Side-chain swaps in a nanobody against a RelE/StbE family toxin

The target was an addiction module toxin of the RelE/StbE family, from Spirosomataceae.

Target sequence: MRIYTRGTLRTFWDHHPDARPALEFWHDAVEKNSFQNPNEVIRFFKNADTVGNSRIVFNITHNKYRLIAKFEYERQLVFVRFIGSHKEYDKITDIKNI

Starting nanobody, numbered sequentially along the chain: EVQLVESGGGLVQPGGSLTLSCAASGFTDGIIGMAWYRQAPGKKRELVAGVFFNGGTFYMDSVKGRFTISRDNAKNSVYLQMNSLRAEDTAVYYCAAASSSREYGWDLYWGQGTLVTVSS

Co-folded model of the target and the binder:
């Protein structure tokens, strides 16, 4: 699937270097796979939760960070909607529309 | 406890070959992929090649056609066959395993590294 964008992830890990290796591998895992539905994503990553409106939440770097991505399966596109600390994630009031 | 043990590093001439090995232990159901990273002196650690639990592989552009990653599921091991080595391939090579759990999320576990030196 194609990711929009790696630049969003890069901006984050430039300020949070401990997240870079896990996020690079996440990016390459998504890029190299053609997931057809949310169940395939969850089966592959094993620790991902759907939160509505085609969004999936990932726990990154020993539960330190959260990543929210919108998956458009027919177009094979993935949009990075949020990347931040666990505390910043808990402040989100309408996660399915972020 | 998760452990990764690398081996196979050493000194080799330009154009030479090495095979790196990494054996993983202490994983139950959490491994979804394994990879090799490298870090040259004064540079950031970079992802070299990876293999996913579903069999997919990827390579950084500079090693495509020269390096081959493989996995032995029976031994929980990953191998990096490095051919046509160049001076710029000189680095400490780290094995990494991607693990995911409800408690700890998506994370990488690291080996101690093995030095590869490409020099005439």
């Amino acid at each position: 699937m194609r990711i929009y964008t790696r630049g969003t992830l890069r901006t984050f890990w430039d300020h949070h270097p401990d997240a870079r290796p896990a996020l690079e591998f996440w990016h390459d895992a998504v890029e190299k796979n053609s997931f057809q539905n949310p169940n395939e994503v969850i089966r592959f990553f094993k620790n991902a939760d759907t939160v509505g409106n085609s969004r999936i939440v990932f726990n990154i770097t020993h539960n330190k960070y959260r990543l929210i991505a919108k998956f458009e399966y027919e177009r094979q596109l993935v949009f990075v909607r949020f990347i931040g600390s666990h505390k910043e994630y808990d402040k989100i009031t309408d996660i399915k529309n972020i | 406890e998760v452990q990764l043990v690398e081996s196979g590093g050493g000194l080799v001439q330009p154009g030479g070959s090495l095979t790196l090995s990494c054996a993983a232990s202490g994983f139950t159901d959490g491994i979804i992929g394994m990879a090799w990273y490298r870090q040259a002196p004064g540079k950031k650690r970079e992802l070299v090649a990876g293999v996913f639990f579903n069999g997919g592989t990827f390579y950084m552009d500079s090693v495509k056609g020269r390096f081959t990653i493989s996995r032995d599921n029976a031994k929980n091991s990953v191998y990096l066959q490095m051919n046509s080595l160049r001076a710029e391939d000189t680095a400490v090579y780290y094995c990494a395993a991607a693990s995911s759990s409800r408690e700890y999320g998506w994370d990488l576990y690291w080996g101690q590294g093995t030095l590869v030196t490409v020099s005439s």

All structures and effects on binding here are a prediction model's presumably sensible estimates, and none was measured.

1. Per the model, binding after Ala98→Trp fell relative to the starting design, which remained the baseline. This CDR3 alanine had rested against Phe25 on a target helix, and with tryptophan the nanobody could not be placed reliably. The site probably had no room for an indole.

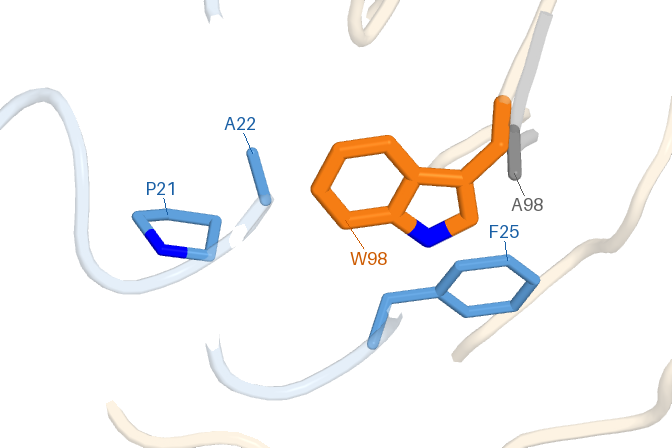
Ala98→Trp, with the old side chain in gray, the new in orange, and target Pro21, Ala22 and Phe25 in blue. Each close-up shows one of several predicted models, with close polar atoms joined by dashes; only those that persist from model to model count as bonds in the text.

2. Ile32→Asp, Phe52→Leu and Phe58→Tyr together were predicted to make the binder less potent. In the baseline, CDR1 Ile32 lay against target Phe45, while the CDR2 phenylalanines covered a patch including target Phe25 and Lys32. The variant had no dependable binding geometry. A carboxylate beside an aromatic surface and the loss of the ring at 52 were both plausible costs, but neither was isolated.

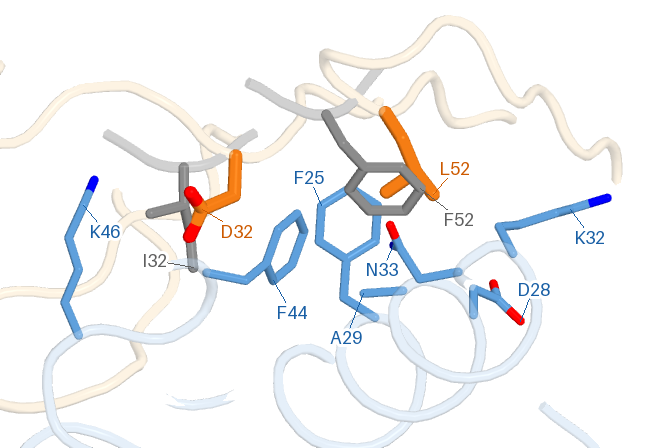
Phe52→Leu and Ile32→Asp, with target residues including Phe25, Lys32 and Phe44.

3. With Arg102→Thr, the modelled binder gripped the target about as well as before, and the baseline stood. The CDR3 arginine had formed a salt bridge with target Asp49, whereas threonine only grazed target Asn47. That ion pair seemed to be worth little, as is common where water competes for the charges.

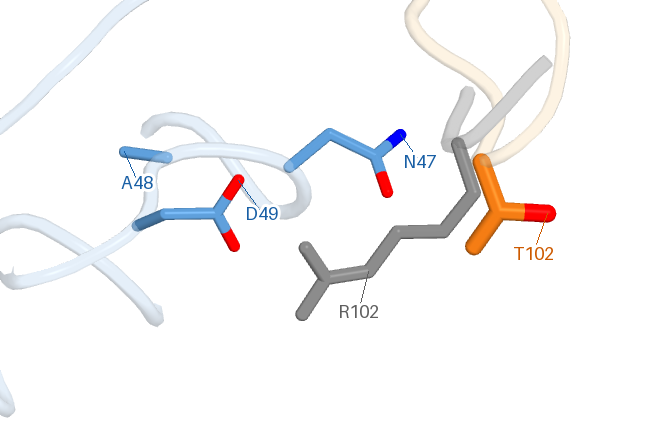
Arg102→Thr beside target Asn47, Ala48 and Asp49.

4. Ile32→Val with Tyr104→Trp appeared inconsequential for predicted binding, and neither was kept. Valine leaned on target Phe44 in place of Phe45, still pairing a hydrocarbon with a ring. In CDR3, tryptophan lay against target His62 as tyrosine had, and made main-chain hydrogen bonds with target His62 and Asn63. Such bonds need no particular side chain, which may explain the tolerance.

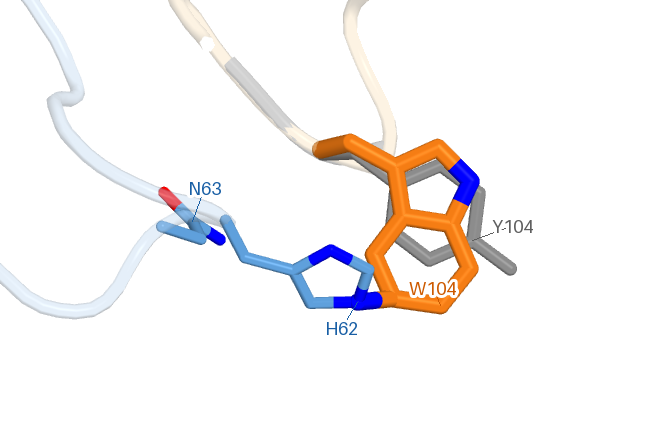
Tyr104→Trp beside target His62 and Asn63.

5. After Tyr104→Phe and Gly105→Leu, computed binding moved neither up nor down, leaving the baseline in place. Leucine settled against target Asn47 and Asn59, which glycine had only brushed. However, binder residue 104 lost its main-chain bond with target Asn63, binder Trp106 left target Ile60, and binder Asp107 lost its bond to the target His62 backbone. The gains and losses may have cancelled.

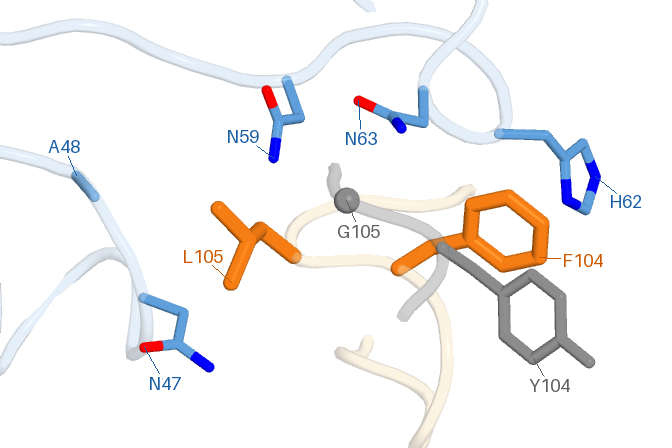
Tyr104→Phe and Gly105→Leu, with target residues including Asn47, Asn59, His62 and Asn63.

6. Ser100→Asn was predicted to make the binder far more potent, and this variant became the baseline. Like serine, the CDR3 asparagine hydrogen-bonded to the backbone of target Phe45, but its own backbone now also bonded to target Asn47, a role previously held by binder Ser101. The longer amide may have seated CDR3 better against this stretch. The contacts hardly explained so large a gain, especially as framework Tyr37 lost its hold on target Pro21.

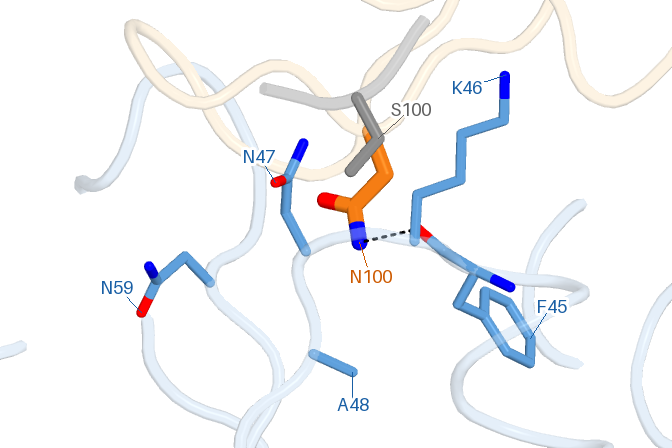
Ser100→Asn, with target residues including Phe45, Lys46 and Asn47.

7. With Ala35→Phe and Tyr104→Leu, the predicted grip was far worse than the new baseline's. CDR1 Ala35 had sat against target Phe25 and binder Tyr104 against target His62, but the variant gave no trustworthy complex. As at position 98, a large ring may have crowded Phe25, although the leucine could have contributed too.

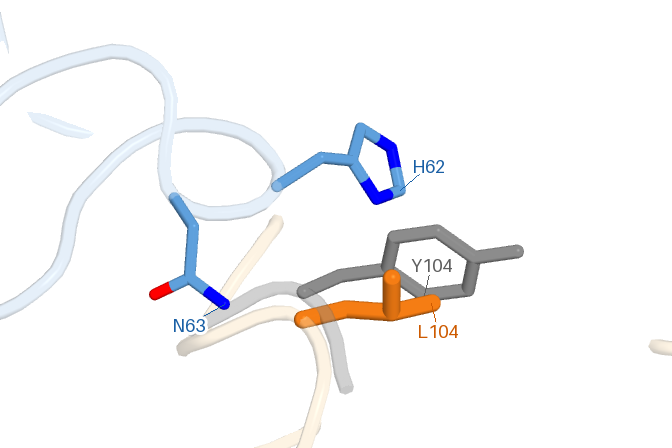
Tyr104→Leu beside target His62 and Asn63.

8. Arg102→Gln appeared detrimental to modelled binding and was dropped. In this baseline the arginine made no salt bridge and merely skimmed target Asn47, as did the glutamine. The contacts did not account for the decline.

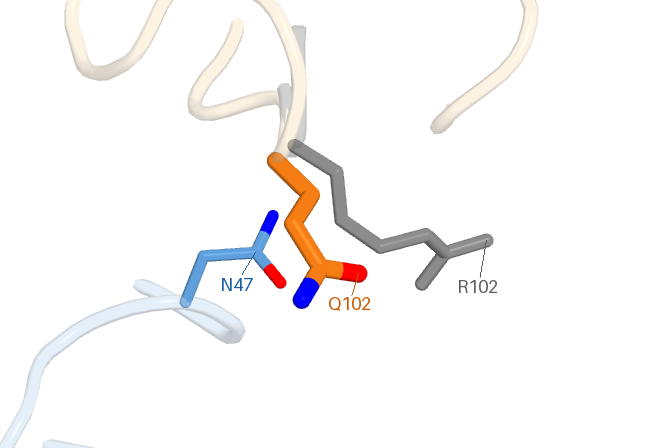
Arg102→Gln beside target Asn47.

9. Per the model, binding after Trp106→Leu and Asp107→Thr rose, and both CDR3 swaps entered the baseline. Leucine occupied the hydrophobic site formed by target Ala22, Phe25, Trp26 and Ile60 and kept the main-chain bonds with target Asn59 and Thr61. It gave up tryptophan's contact with target Phe45 and hydrogen bond to the Ala22 backbone. Threonine lay against target His62 and bonded to its backbone, whereas aspartate had bonded to its side chain. Elsewhere, binder Ile32 reached target Phe25 and Lys46, and binder Asn100 gained a bond to the target Asn47 backbone. A smaller residue at 106 may have let the loops settle, but the swaps were not separated here.

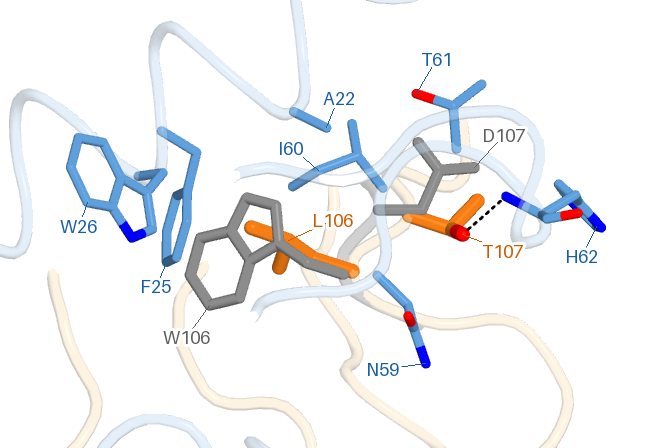
Trp106→Leu and Asp107→Thr, with target residues including Ala22, Phe25, Trp26, Ile60 and His62.

10. Ile32→Phe, Arg102→His and Thr107→Gln were expected to leave the binder less potent than the baseline. Phenylalanine added contact with target Phe44, but histidine lacked the salt bridge to target Asp49 that arginine had regained, and glutamine lost threonine's hold on target His62. Binder Leu106 also shifted from target Phe25 and Ile60 toward Phe45. The disturbance at 106 and 107 plausibly outweighed the extra aromatic contact.

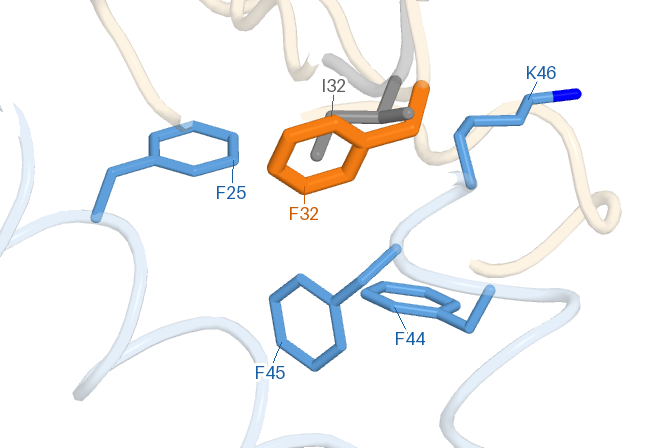
Ile32→Phe among target Phe25, Phe44, Phe45 and Lys46.

11. With Asn100→Asp, the modelled binder held the target less well, so asparagine stayed. Aspartate still touched target Phe45 and bonded to the target Lys46 backbone, but the hydrogen bonds to Phe45 and Asn47 disappeared, as did the bridge from binder Arg102 to target Asp49. The side chains are nearly the same shape, so the likely cause was replacing an amide, which can donate to backbone carbonyls, with a carboxylate, which cannot.

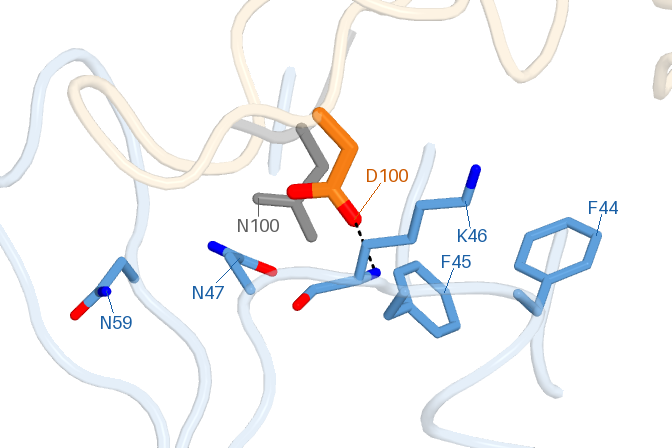
Asn100→Asp, with target residues including Phe45, Lys46 and Asn47.

12. Gly56→Ile, Phe58→Tyr and Arg102→Ser appeared beneficial to predicted binding, and all were carried into the baseline. In CDR2, tyrosine rested against target Asp28 and Lys32, which phenylalanine had by then only grazed, and isoleucine came just within reach of target Lys32 and Asn33. Serine gave up the bridge to target Asp49. A ring bearing a hydroxyl may suit that charged helix face, though no single swap could be credited.

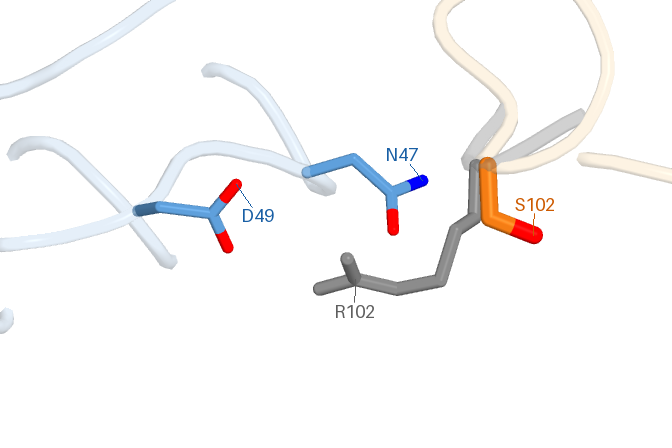
Arg102→Ser beside target Asn47 and Asp49.

13. After Ser101→Asp, Tyr104→Lys and Thr107→Asp, computed binding dropped below the baseline. Binder residue 101 stayed at the fringe of target Asn47, and lysine preserved tyrosine's contacts with target His62 and Asn63. Asp107 bonded to the side chain of His62 in place of its backbone, and binder Gly105 lost a bond to Asn63. Looser pairing along this loop, or the cost of desolvating new charges, may have been responsible.

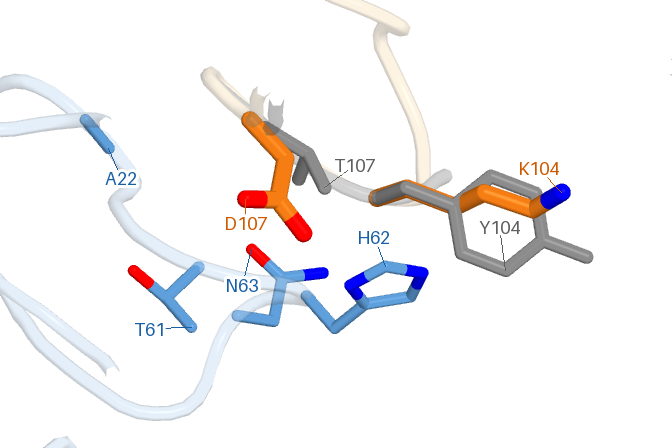
Tyr104→Lys and Thr107→Asp beside target Ala22, Thr61, His62 and Asn63.

14. Phe53→Tyr was predicted to leave the binder about equally potent and was not adopted. The CDR2 phenylalanine had scarcely met target Lys46, whereas tyrosine lay against target Phe44 and Lys46 and hydrogen-bonded to the target Arg43 backbone. The new contacts perhaps only repaid the cost of taking the hydroxyl out of water.

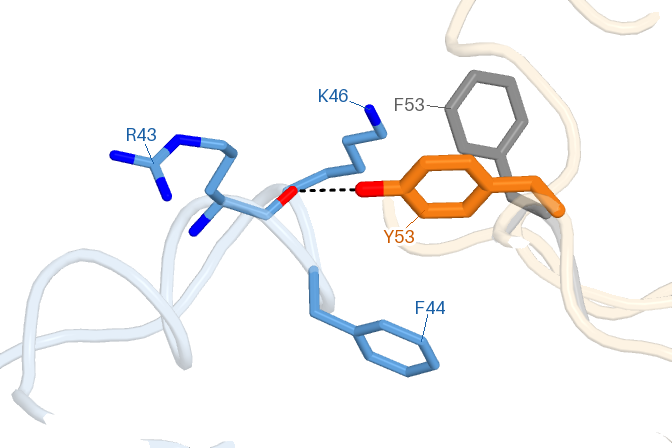
Phe53→Tyr beside target Arg43, Phe44 and Lys46.

15. With Tyr58→Phe, Leu106→Val and Tyr109→Val, the computed grip was far weaker than the baseline's. Phenylalanine kept the contacts with target Asp28 and Lys32, and CDR3 position 109 lost only a glancing touch on target His62. Val106 retained its main-chain bonds but no longer reached target Phe25 or Trp26. An underfilled hydrophobic site was the likeliest explanation, although that swap was not tried alone.

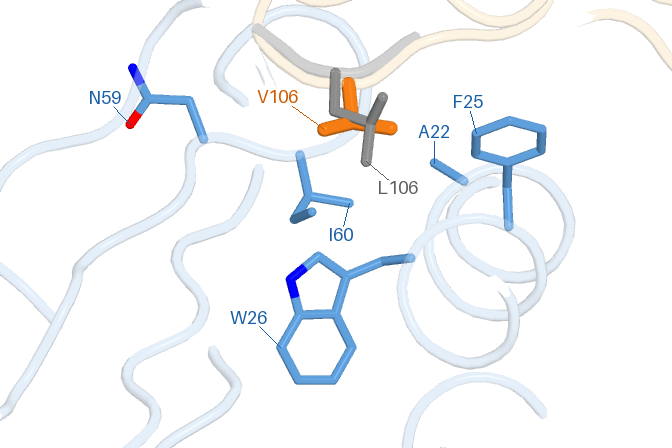
Leu106→Val among target Ala22, Phe25, Trp26, Asn59 and Ile60.

16. Tyr58→Arg, Ser102→Met and Tyr104→Trp appeared to make little difference to predicted binding, and the baseline stood. Arginine formed a salt bridge with target Asp28 but lost the contact with target Lys32. Methionine lay more fully against target Asn47 than serine had, and tryptophan reproduced tyrosine's contacts with target His62 and Asn63. The exchanges seemed roughly to balance.

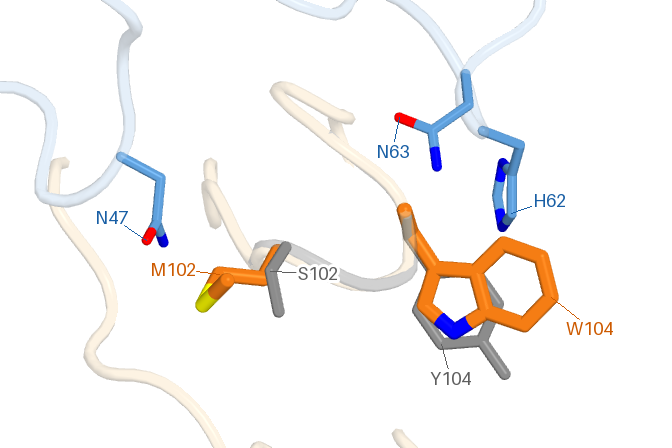
Tyr104→Trp and Ser102→Met beside target Asn47, His62 and Asn63.

The best design overall was variant 12, carrying Gly56→Ile, Phe58→Tyr, Ser100→Asn, Arg102→Ser, Trp106→Leu and Asp107→Thr. It was predicted to bind far better than the start, with a confidently modelled interface.

Final sequence: EVQLVESGGGLVQPGGSLTLSCAASGFTDGIIGMAWYRQAPGKKRELVAGVFFNGITYYMDSVKGRFTISRDNAKNSVYLQMNSLRAEDTAVYYCAAASNSSEYGLTLYWGQGTLVTVSS

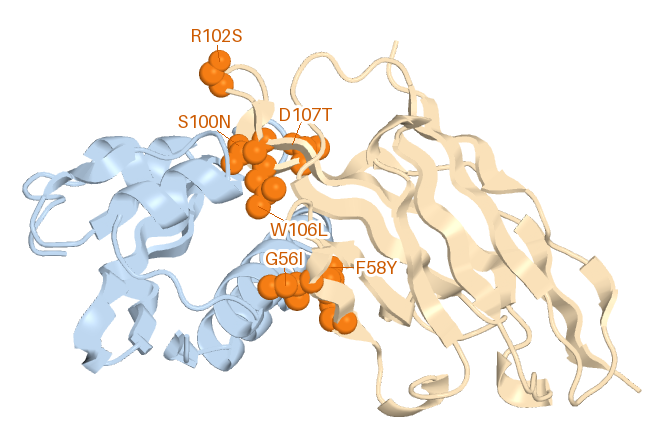
The whole final complex, with the target in pale blue, the binder in pale orange and the side chains that differ from the start as orange spheres.

The predictions favored a binder that covered the hydrophobic surface around target Phe25 and hydrogen-bonded to the neighboring backbone. The clearest preference was for asparagine at binder position 100, a neutral donor facing target Phe45 and Asn47. Leucine at 106 and threonine at 107 were favored together, one reaching target Phe25 and Trp26 and the other holding the target His62 backbone. Hydrophobic binder Ile32 and Phe52 completed the cover, and Tyr58 lay along target Asp28 and Lys32. Binder position 104 accepted different aromatic rings, and 102 needed no salt bridge, although glutamine there fared worse.

The predictions argued against bulk at binder position 98 and a carboxylate at 100. Less certainly, because those swaps came in groups, they also disfavored a large ring at 35, an acid at 32, a residue as short as valine at 106, and glutamine or aspartate at 107.